# Shaping a Two-Helix Interface on a HAD-IA Hydrolase

## The target and its site

The target was a HAD-IA family hydrolase from Leeia; the sequence used may be one domain of the protein. Enzymes of the HAD superfamily typically rely on a catalytic aspartate, and many are phosphatases. The structures and binding effects described here were all computed, not measured.

Target sequence: MPADTHRPFDLVVFDWDGTLMDSTAAIVQALQLAFERMGLPVPEKKACQHVIGLGLIDAMAYLAPALAETDHKQIAVHYREAYFATSQTLVLYDGANALLDELEQQGYYLAVATGKSRRGLNEALEVSGLQNRFHATRCADESFSKPNPAMLFDVMDRVGVSSARTIMIGDTTHDLRMAEAAGTAALGLTHGAHDLAALQAVPHLAILDDLPAIQQWLKAYRPG

The binder was a minibinder of 83 residues.

Starting binder sequence: SQKELRKRLKEKIEELENASPENISEVLKDAEAFDREFIKALAADLEEGEGEDEEDSFTDEDLDLFEEFERLLNRRLAELQSQ

Computed backbone of the complex, before any changes:
């Protein structure tokens, strides 16, 4: 049964911010700066971390539910300017390239499912040098926001892999809930936006500290 | 000026709508640069004014048009990506 070459998954789907890209601090800072520049009460770090991975509209609804749509748009303008100013200097988490290289060598399909817009993801892929590493990518503005499973179904359909052979890797409960809704396996990462306690409350196969741990886990995992 | 940017915004929407397979890559590159320019102008406008009273401030209508532009840009980018 465990053939040396027989693995339980064929498709690995990654979130971007807080999973592959070390961007969560920059996102928090940009959100807080945007509220400050609007003269609004600045949300706490934990509230900002909660919305990482969501589309911008859903994020504003969570952070400023009492404000009108026009205020949300203005906050979003400040956020986008502040985030862009730092986004050119962001780096991948340690082990990201090594993990992607290893999975490619082993014949996995690789994909991204992200709350970023298409333009945001394309820019991030260019800055990080990963433009050609993924067989499929989906963004919140092309589909439905997490935890809706649509982005996962889209990448699965694109590469022809079933839910049973797909694993989602993310740093937020939004990722784990999306995987649950899609019927895929999921791994949580503690190095990003949501802490261990939050991740533990949502179905998962494991919660790991970093990308090298993901690589080890995938090699060792046996269903059952 | 904000007035010039509004005019260019309408032109960029038209260019995105009418782009052919031959020039879509150049049109998208130009639109991405304009998007960034417009965001910087919007952020600067919001910081200067106690509001967007008149004078040279961007209006809610300008913001709506900019959203239309960005939706179109992202749609055309996604179309190219799925090729």
């Amino acid at each position: 049964m465990p053939a040396d070459t027989h693995r339980p998954f064929d498709l690995v789907v990654f979130d971007w911010d807080g999973t592959l890209m070390d961007s969560t601090a920059a996102i928090v800072q940009a959100l807080q700066l945007a509220f400050e520049r609007m003269g609004l009460p600045v949300p706490e770090k934990k509230a900002c971390q909660h919305v990482i991975g969501l589309g911008l509209i859903d994020a504003m609804a969570y952070l400023a539910p009492a404000l009108a749509e026009t205020d949300h748009k203005q906050i979003a303008v400040h956020y986008r300017e502040a985030y862009f100013a730092t986004s050119q200097t962001l780096v991948l988490y340690d082990g990201a390239n090594a993990l992607l290289d290893e999975l490619e060598q082993q014949g996995y399909y690789l994909a991204v499912a992200t709350g970023k817009s298409r333009r945001g993801l394309n820019e991030a892929l260019e800055v990080s040098g990963l433009q050609n590493r993924f067989h499929a990518t989906r963004c919140a503005d092309e589909s439905f926001s997490k935890p809706n499973p649509a982005m996962l179904f889209d990448v699965m359909d694109r590469v022809g892999v079933s839910s049973a052979r797909t694993i989602m890797i993310g740093d937020t409960t939004h990722d784990l809930r999306m995987a649950e809704a899609a019927g895929t396996a999921a791994l949580g990462l503690t190095h990003g936006a949501h802490d261990l306690a939050a991740l533990q409350a949502v179905p998962h196969l494991a919660i790991l500290d970093d990308l090298p741990a993901i690589q080890q886990w995938l090699k060792a995992y046996r269903p059952g | 000026s904000q007035k010039e940017l509004r005019k260019r915004l309408k032109e960029k929407i038209e260019e995105l709508e009418n782009a052919s397979p031959e020039n879509i890559s150049e049109v998208l590159k130009d639109a991405e640069a304009f998007d960034r320019e417009f965001i910087k102008a919007l952020a600067a406008d919001l910081e200067e004014g106690e509001g967007e009273d008149e004078e040279d401030s961007f209006t809610d209508e300008d913001l709506d048009l900019f959203e239309e532009f960005e939706r179109l840009l992202n749609r055309r980018l996604a179309e190219l990506q799925s090729q």

The site on the target was mostly helical. One stretch ran from Thr70 to Phe84 and offered Val77 as a greasy spot among polar and charged neighbors, including Lys73, Arg80 and Glu81. A second region held Arg118, Arg119, Asn122 and Glu123. Arg37, Asp141 and Glu142 lay at the site too. The surface was therefore rich in positive charge, with a few acids mixed in.

The binder met this surface with two helices. From helix 2, Asp35 formed salt bridges with target Arg80 and Arg119, Glu47 paired with target Arg37, and Leu42 and Leu46 covered target Val77. From helix 3, Glu67 paired with target Lys73 and Glu70 with target Arg80, while Asn74 hydrogen-bonded to the backbone of target Arg119 and to target Asp141.

Each mutant below was compared with the template, meaning the best design so far. A favorable edit was kept in the template; any other was set aside.

## L73A

The first edit replaced Leu73, on binder helix 3, with alanine. The mutant was predicted to stabilize the complex, and it became the new template. Leu73 had made only slight contact with target Arg119, and Ala73 did much the same. The differences lay nearby: binder Glu32 gained a salt bridge with target Arg119, binder Asn74 came into contact with that same arginine, and binder Leu77 reached target Asn122. A plausible reading is that the smaller side chain let its neighbors settle closer to the target.

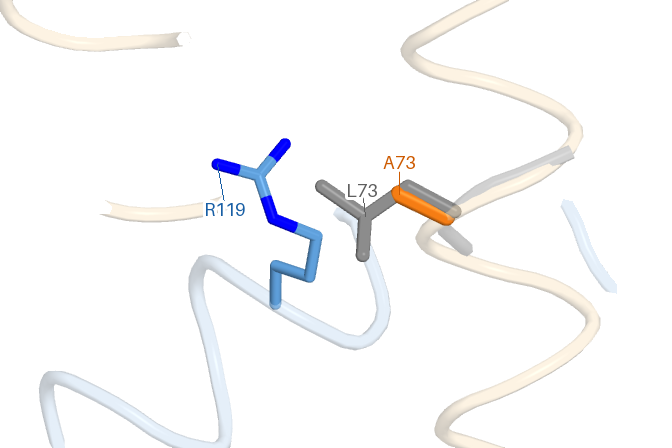
Close-up of L73A beside target Arg119, with the old side chain in gray, the new one in orange and the target residue in blue. Only one of the repeated predictions is pictured each time, with dashes for its possible hydrogen bonds; some don't hold up in repeat predictions, and the text doesn't count them.

## R36F

Arg36, on binder helix 2, lay against target Phe84. The edit to phenylalanine placed one aromatic ring against another, and it was computed to be unfavorable, so the template stayed as it was. Phe36 kept the contact with target Phe84, but the salt bridge between binder Glu32 and target Arg119 disappeared. Losing that charge pair may account for part of the penalty; the contact at position 36 itself looked much the same.

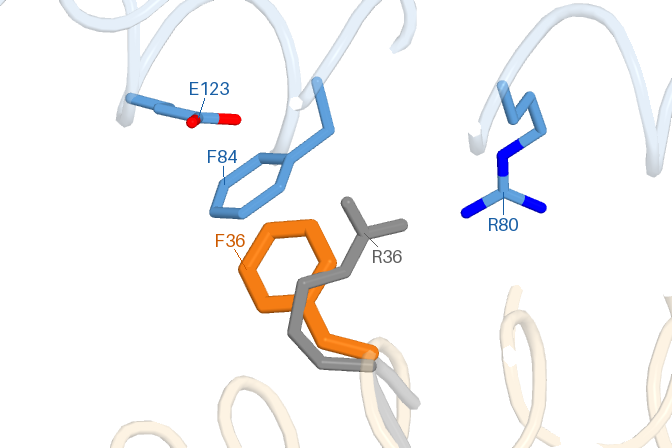
Close-up of R36F with target Arg80, Phe84 and Glu123.

## R36Q

The same position was next changed to glutamine, which is polar but uncharged. This mutant was predicted to destabilize the complex by a large margin, and Arg36 was retained. Gln36 still touched target Phe84. Elsewhere, binder Glu70 gained a salt bridge with target Arg119, while binder Ala78 lost its contact with target Arg118. One small contact lost and one charge pair gained do not explain so large a drop.

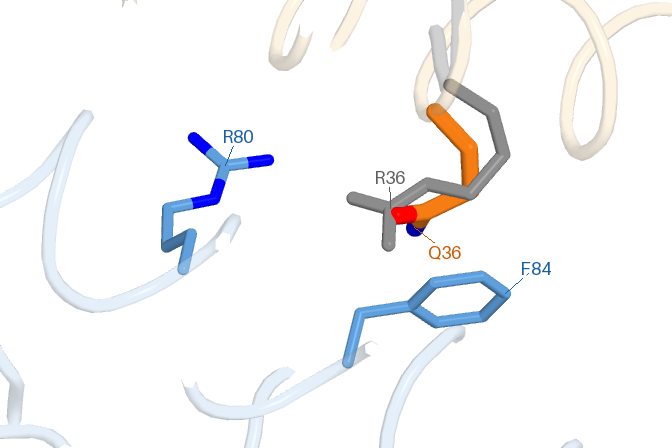
Close-up of R36Q with target Arg80 and Phe84.

## R36K

Lysine kept the positive charge of Arg36 on a different side chain. The edit was nevertheless computed to be unfavorable, and the template did not change. On paper the new contacts looked richer: Lys36 stayed against target Phe84 and added a salt bridge with target Glu123. In addition, binder Ile39 reached target Phe84, binder Glu70 paired with target Arg119, and binder Ala73 moved against that arginine. The contacts do not account for the result, a useful reminder that a longer list of contacts is not the same as stronger predicted binding.

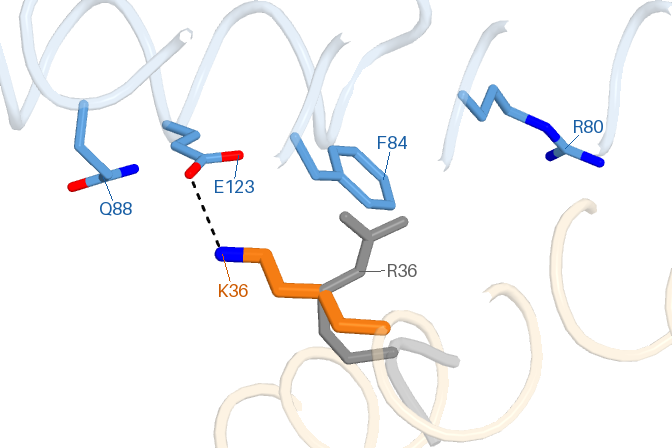
Close-up of R36K with target Arg80, Phe84, Gln88 and Glu123.

## A43I

Ala43, on binder helix 2, sat lightly against target Val77, His78 and Glu81. Isoleucine offered more greasy surface at the same spot, but the mutant was predicted to destabilize the complex, and alanine was kept. Ile43 did make fuller contact with all three target residues. In exchange, binder Ile39 lost its contact with target Glu81, and binder Leu46 lost its contacts with target Val77 and His78. The added bulk probably pushed aside neighbors that had been covering the same surface.

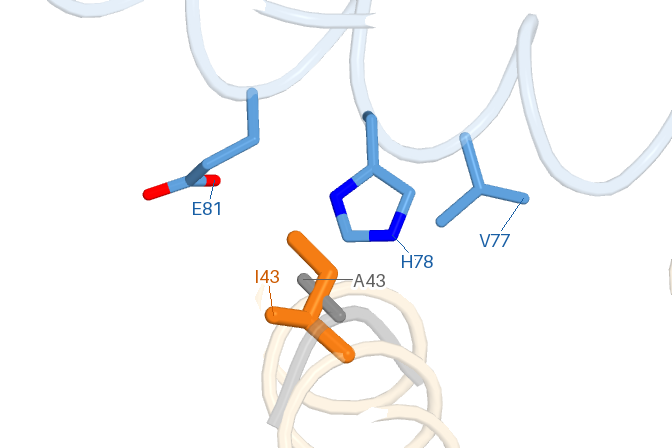
Close-up of A43I with target Val77, His78 and Glu81.

## D35R

Asp35, on binder helix 2, formed salt bridges with target Arg80 and Arg119. Arginine at this position reversed the charge. The edit was computed to be highly unfavorable, and the template kept its aspartate. The mutant complex could not be modelled with confidence, so no new contacts can be described. The likely reason is simple: a positive side chain would have faced two positive target residues, turning attraction into repulsion.

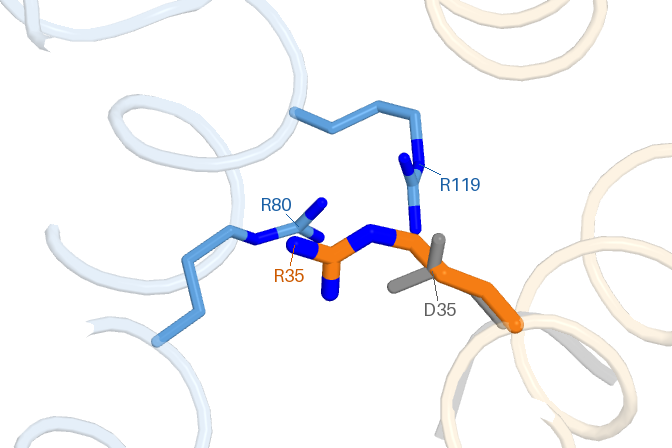
D35R laid onto the earlier design's pose, with target Arg80 and Arg119.

## I39W

Ile39, one helical turn along from Asp35, rested against target Arg80 and Glu81. Tryptophan put a much larger aromatic side chain there. The mutant was predicted to destabilize the complex strongly, and isoleucine stayed. Again the model gave no dependable placement of the binder. Tryptophan may simply have been too big for the space that isoleucine occupied.

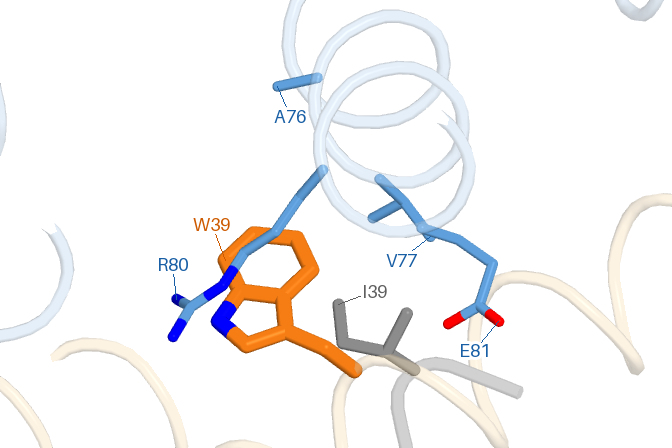
Close-up of I39W with target Ala76, Val77, Arg80 and Glu81.

## F66L

Phe66, on binder helix 3, only grazed target Arg80. The edit to leucine exchanged an aromatic ring for a smaller, still greasy side chain. It was computed to be favorable, and the template now carried F66L together with L73A. Leu66 made slight contact with target Val77 as well as Arg80, and binder Glu70 came to lie against target Arg80. The smaller side chain may have allowed this closer approach, although the changes in contact were modest.

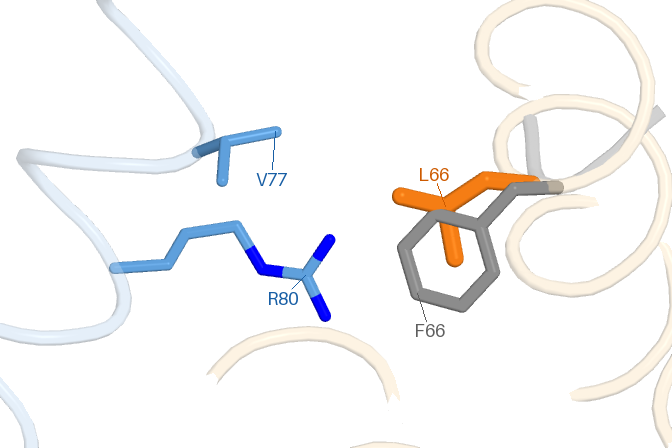
Close-up of F66L with target Val77 and Arg80.

## L42Y

Leu42, on binder helix 2, covered target Val77. Tyrosine added both size and a polar hydroxyl group. The mutant was predicted to be much less stable as a complex, and leucine remained in the template. Tyr42 still touched target Val77, and there were gains on helix 3, where binder Leu63 met target Val77 and binder Glu67 lay against target Lys73. Against these stood three losses: the salt bridge from binder Glu32 to target Arg119, the contact of binder Leu46 with target Val77, and that of binder Glu70 with target Arg80. The larger side chain probably disturbed the fit around it.

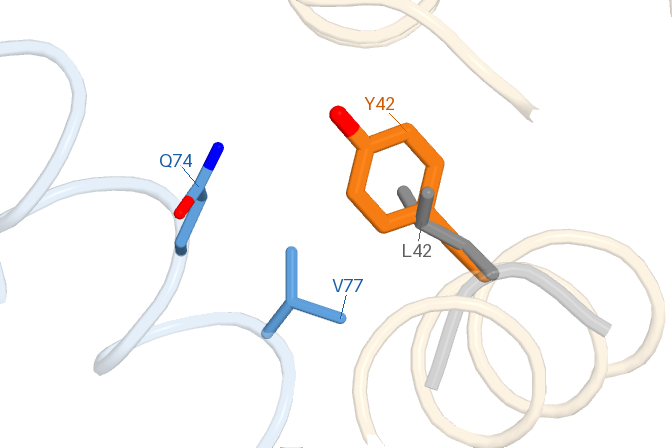
Close-up of L42Y with target Gln74 and Val77.

## E47R

Glu47, near the end of binder helix 2, formed a salt bridge with target Arg37. Arginine reversed its charge. The edit was computed to be neutral, and since it brought no gain, the template was left alone. Arg47 sat near target Arg37, a pairing of like charges, but formed a new salt bridge with target Glu81. The gain and the loss may have roughly offset each other.

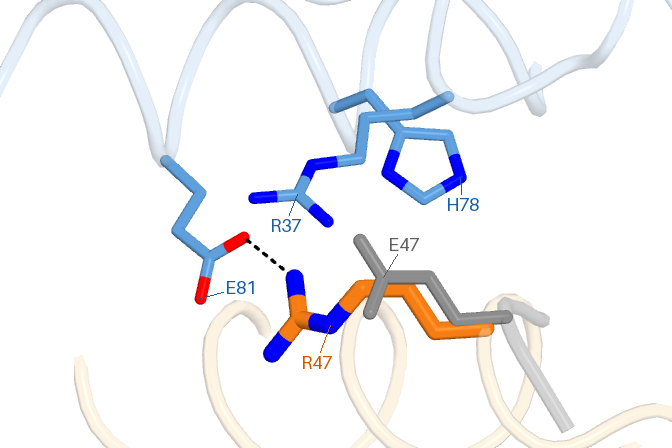
Close-up of E47R with target Arg37, His78 and Glu81.

## E32I

Glu32, on binder helix 2, paired with target Arg119 but also lay close to target Glu123, which carries the same negative charge. Isoleucine removed both the attraction and the repulsion. The mutant was predicted to destabilize the complex severely, and glutamate was kept. No trustworthy arrangement of the mutant complex emerged. The result suggests that the attraction to target Arg119 outweighed the strain near Glu123.

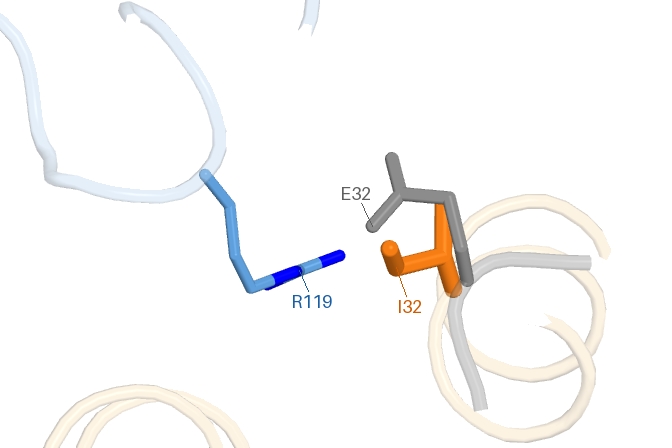
E32I laid onto the earlier design's pose, with target Arg119.

## I39H

Position 39 was revisited with histidine. In the current template, Ile39 touched target Val77, Arg80 and Glu81. The edit was computed to be very unfavorable, and isoleucine stayed once more. The binder could not be placed reliably, so the reason must be inferred: histidine is more polar than isoleucine and probably suited the greasy contact with target Val77 less well.

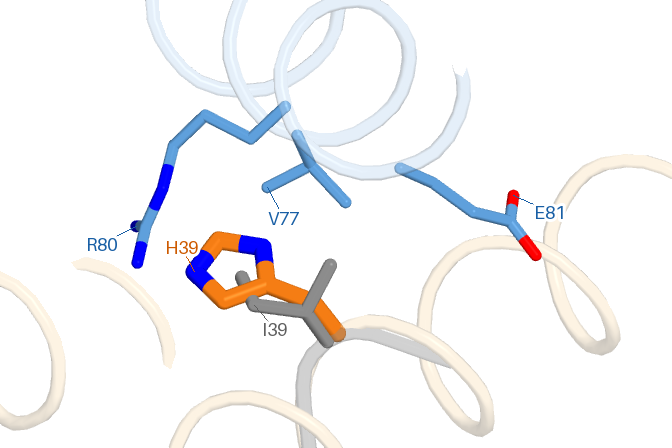
I39H laid onto the earlier design's pose, with target Val77, Arg80 and Glu81.

## D35S

Serine replaced Asp35 with a small, polar, uncharged side chain. The mutant was predicted to destabilize the complex by a wide margin, and the template was unchanged. Once again the predicted complex was too uncertain to read. Unlike arginine, serine brought no repulsion, so loss of the negative charge alone may have been costly opposite target Arg80 and Arg119.

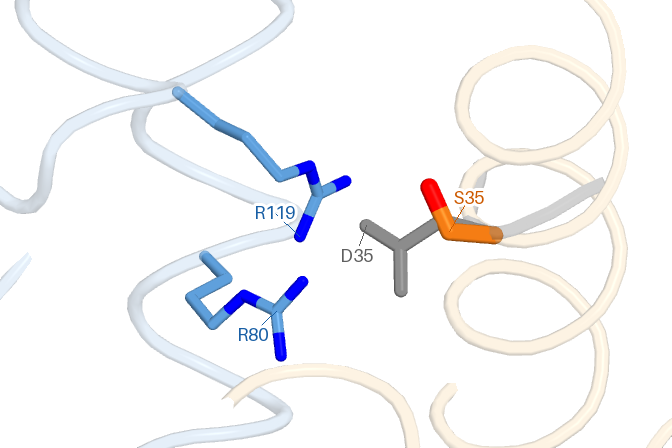
D35S laid onto the earlier design's pose, with target Arg80 and Arg119.

## D35N

Asparagine provided a sharper comparison, because it is nearly the same size and shape as aspartate but has no charge. This edit, too, was computed to be strongly unfavorable, and Asp35 remained. The model reached no firm pose. With size almost constant, the missing charge is the most natural explanation.

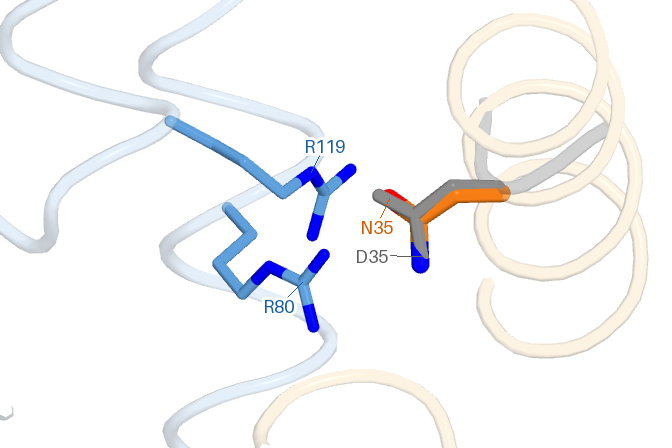
D35N laid onto the earlier design's pose, with target Arg80 and Arg119.

## E70D

Glu70, on binder helix 3, formed a salt bridge with target Arg80. Aspartate kept the negative charge on a shorter side chain. The mutant was predicted to stabilize the complex, and E70D joined L73A and F66L in the template. Asp70 paired with both target Arg80 and Arg119, and binder Ala73 now lay against target Arg119. The second charge pair probably helped.

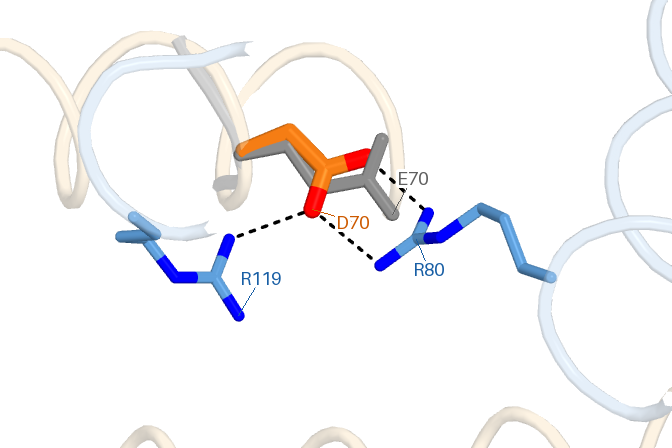
Close-up of E70D with target Arg80 and Arg119.

## D70L

The new Asp70 was then changed to leucine, which is similar in size to the original glutamate but greasy and uncharged. The mutant was predicted to destabilize the complex greatly, and Asp70 was kept. No confident structure was available for it. Leucine could not form salt bridges with target Arg80 and Arg119, which probably explains the loss.

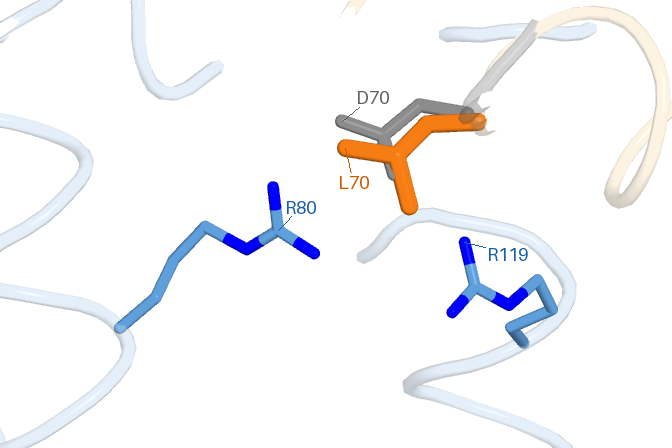
D70L laid onto the earlier design's pose, with target Arg80 and Arg119.

## The final design

The best design carried L73A, F66L and E70D, and was predicted to bind far more strongly than the starting design.

Final binder sequence: SQKELRKRLKEKIEELENASPENISEVLKDAEAFDREFIKALAADLEEGEGEDEEDSFTDEDLDLLEEFDRLANRRLAELQSQ

In its confidently modelled interface, binder Asp35 and Asp70 each paired with target Arg80 and Arg119, and binder Glu32 also paired with Arg119. Binder Asp64 and Glu67 formed salt bridges with target Lys73. Binder Asn74 kept its hydrogen bonds to the backbone of target Arg119 and to target Asp141, and binder Gln81 hydrogen-bonded to target Arg118 and Asn122.

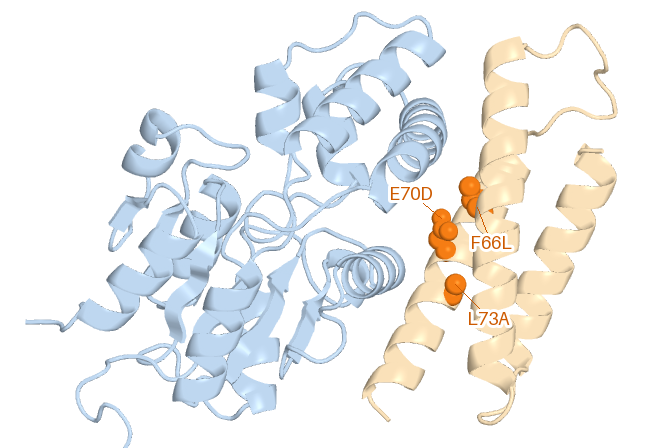
The whole final complex, with the target in pale blue, the binder in pale orange and the side chains that differ from the start as orange spheres.

## What this target wants from a binder

The predictions favored negative charge opposite target Arg80 and Arg119. Position 35 needed aspartate: arginine, serine and asparagine all failed there by a large margin. Position 70 also called for an acid, with aspartate ahead of glutamate and leucine far behind. Glutamate at position 32 was favored over isoleucine, the only alternative tried.

Around target Val77, the predictions favored greasy side chains of moderate size. Isoleucine at 39 outperformed tryptophan and histidine, and leucine at 42 outperformed tyrosine. Small or trimmed side chains suited the neighboring positions: alanine at 43 and 73, and leucine rather than phenylalanine at 66.

Arginine was best at position 36, ahead of lysine, phenylalanine and glutamine, though the contacts did not show why. Position 47 tolerated either charge. What the predictions advised against was removing or reversing the acids that face the target's arginines, and adding bulk where the helices already fitted closely.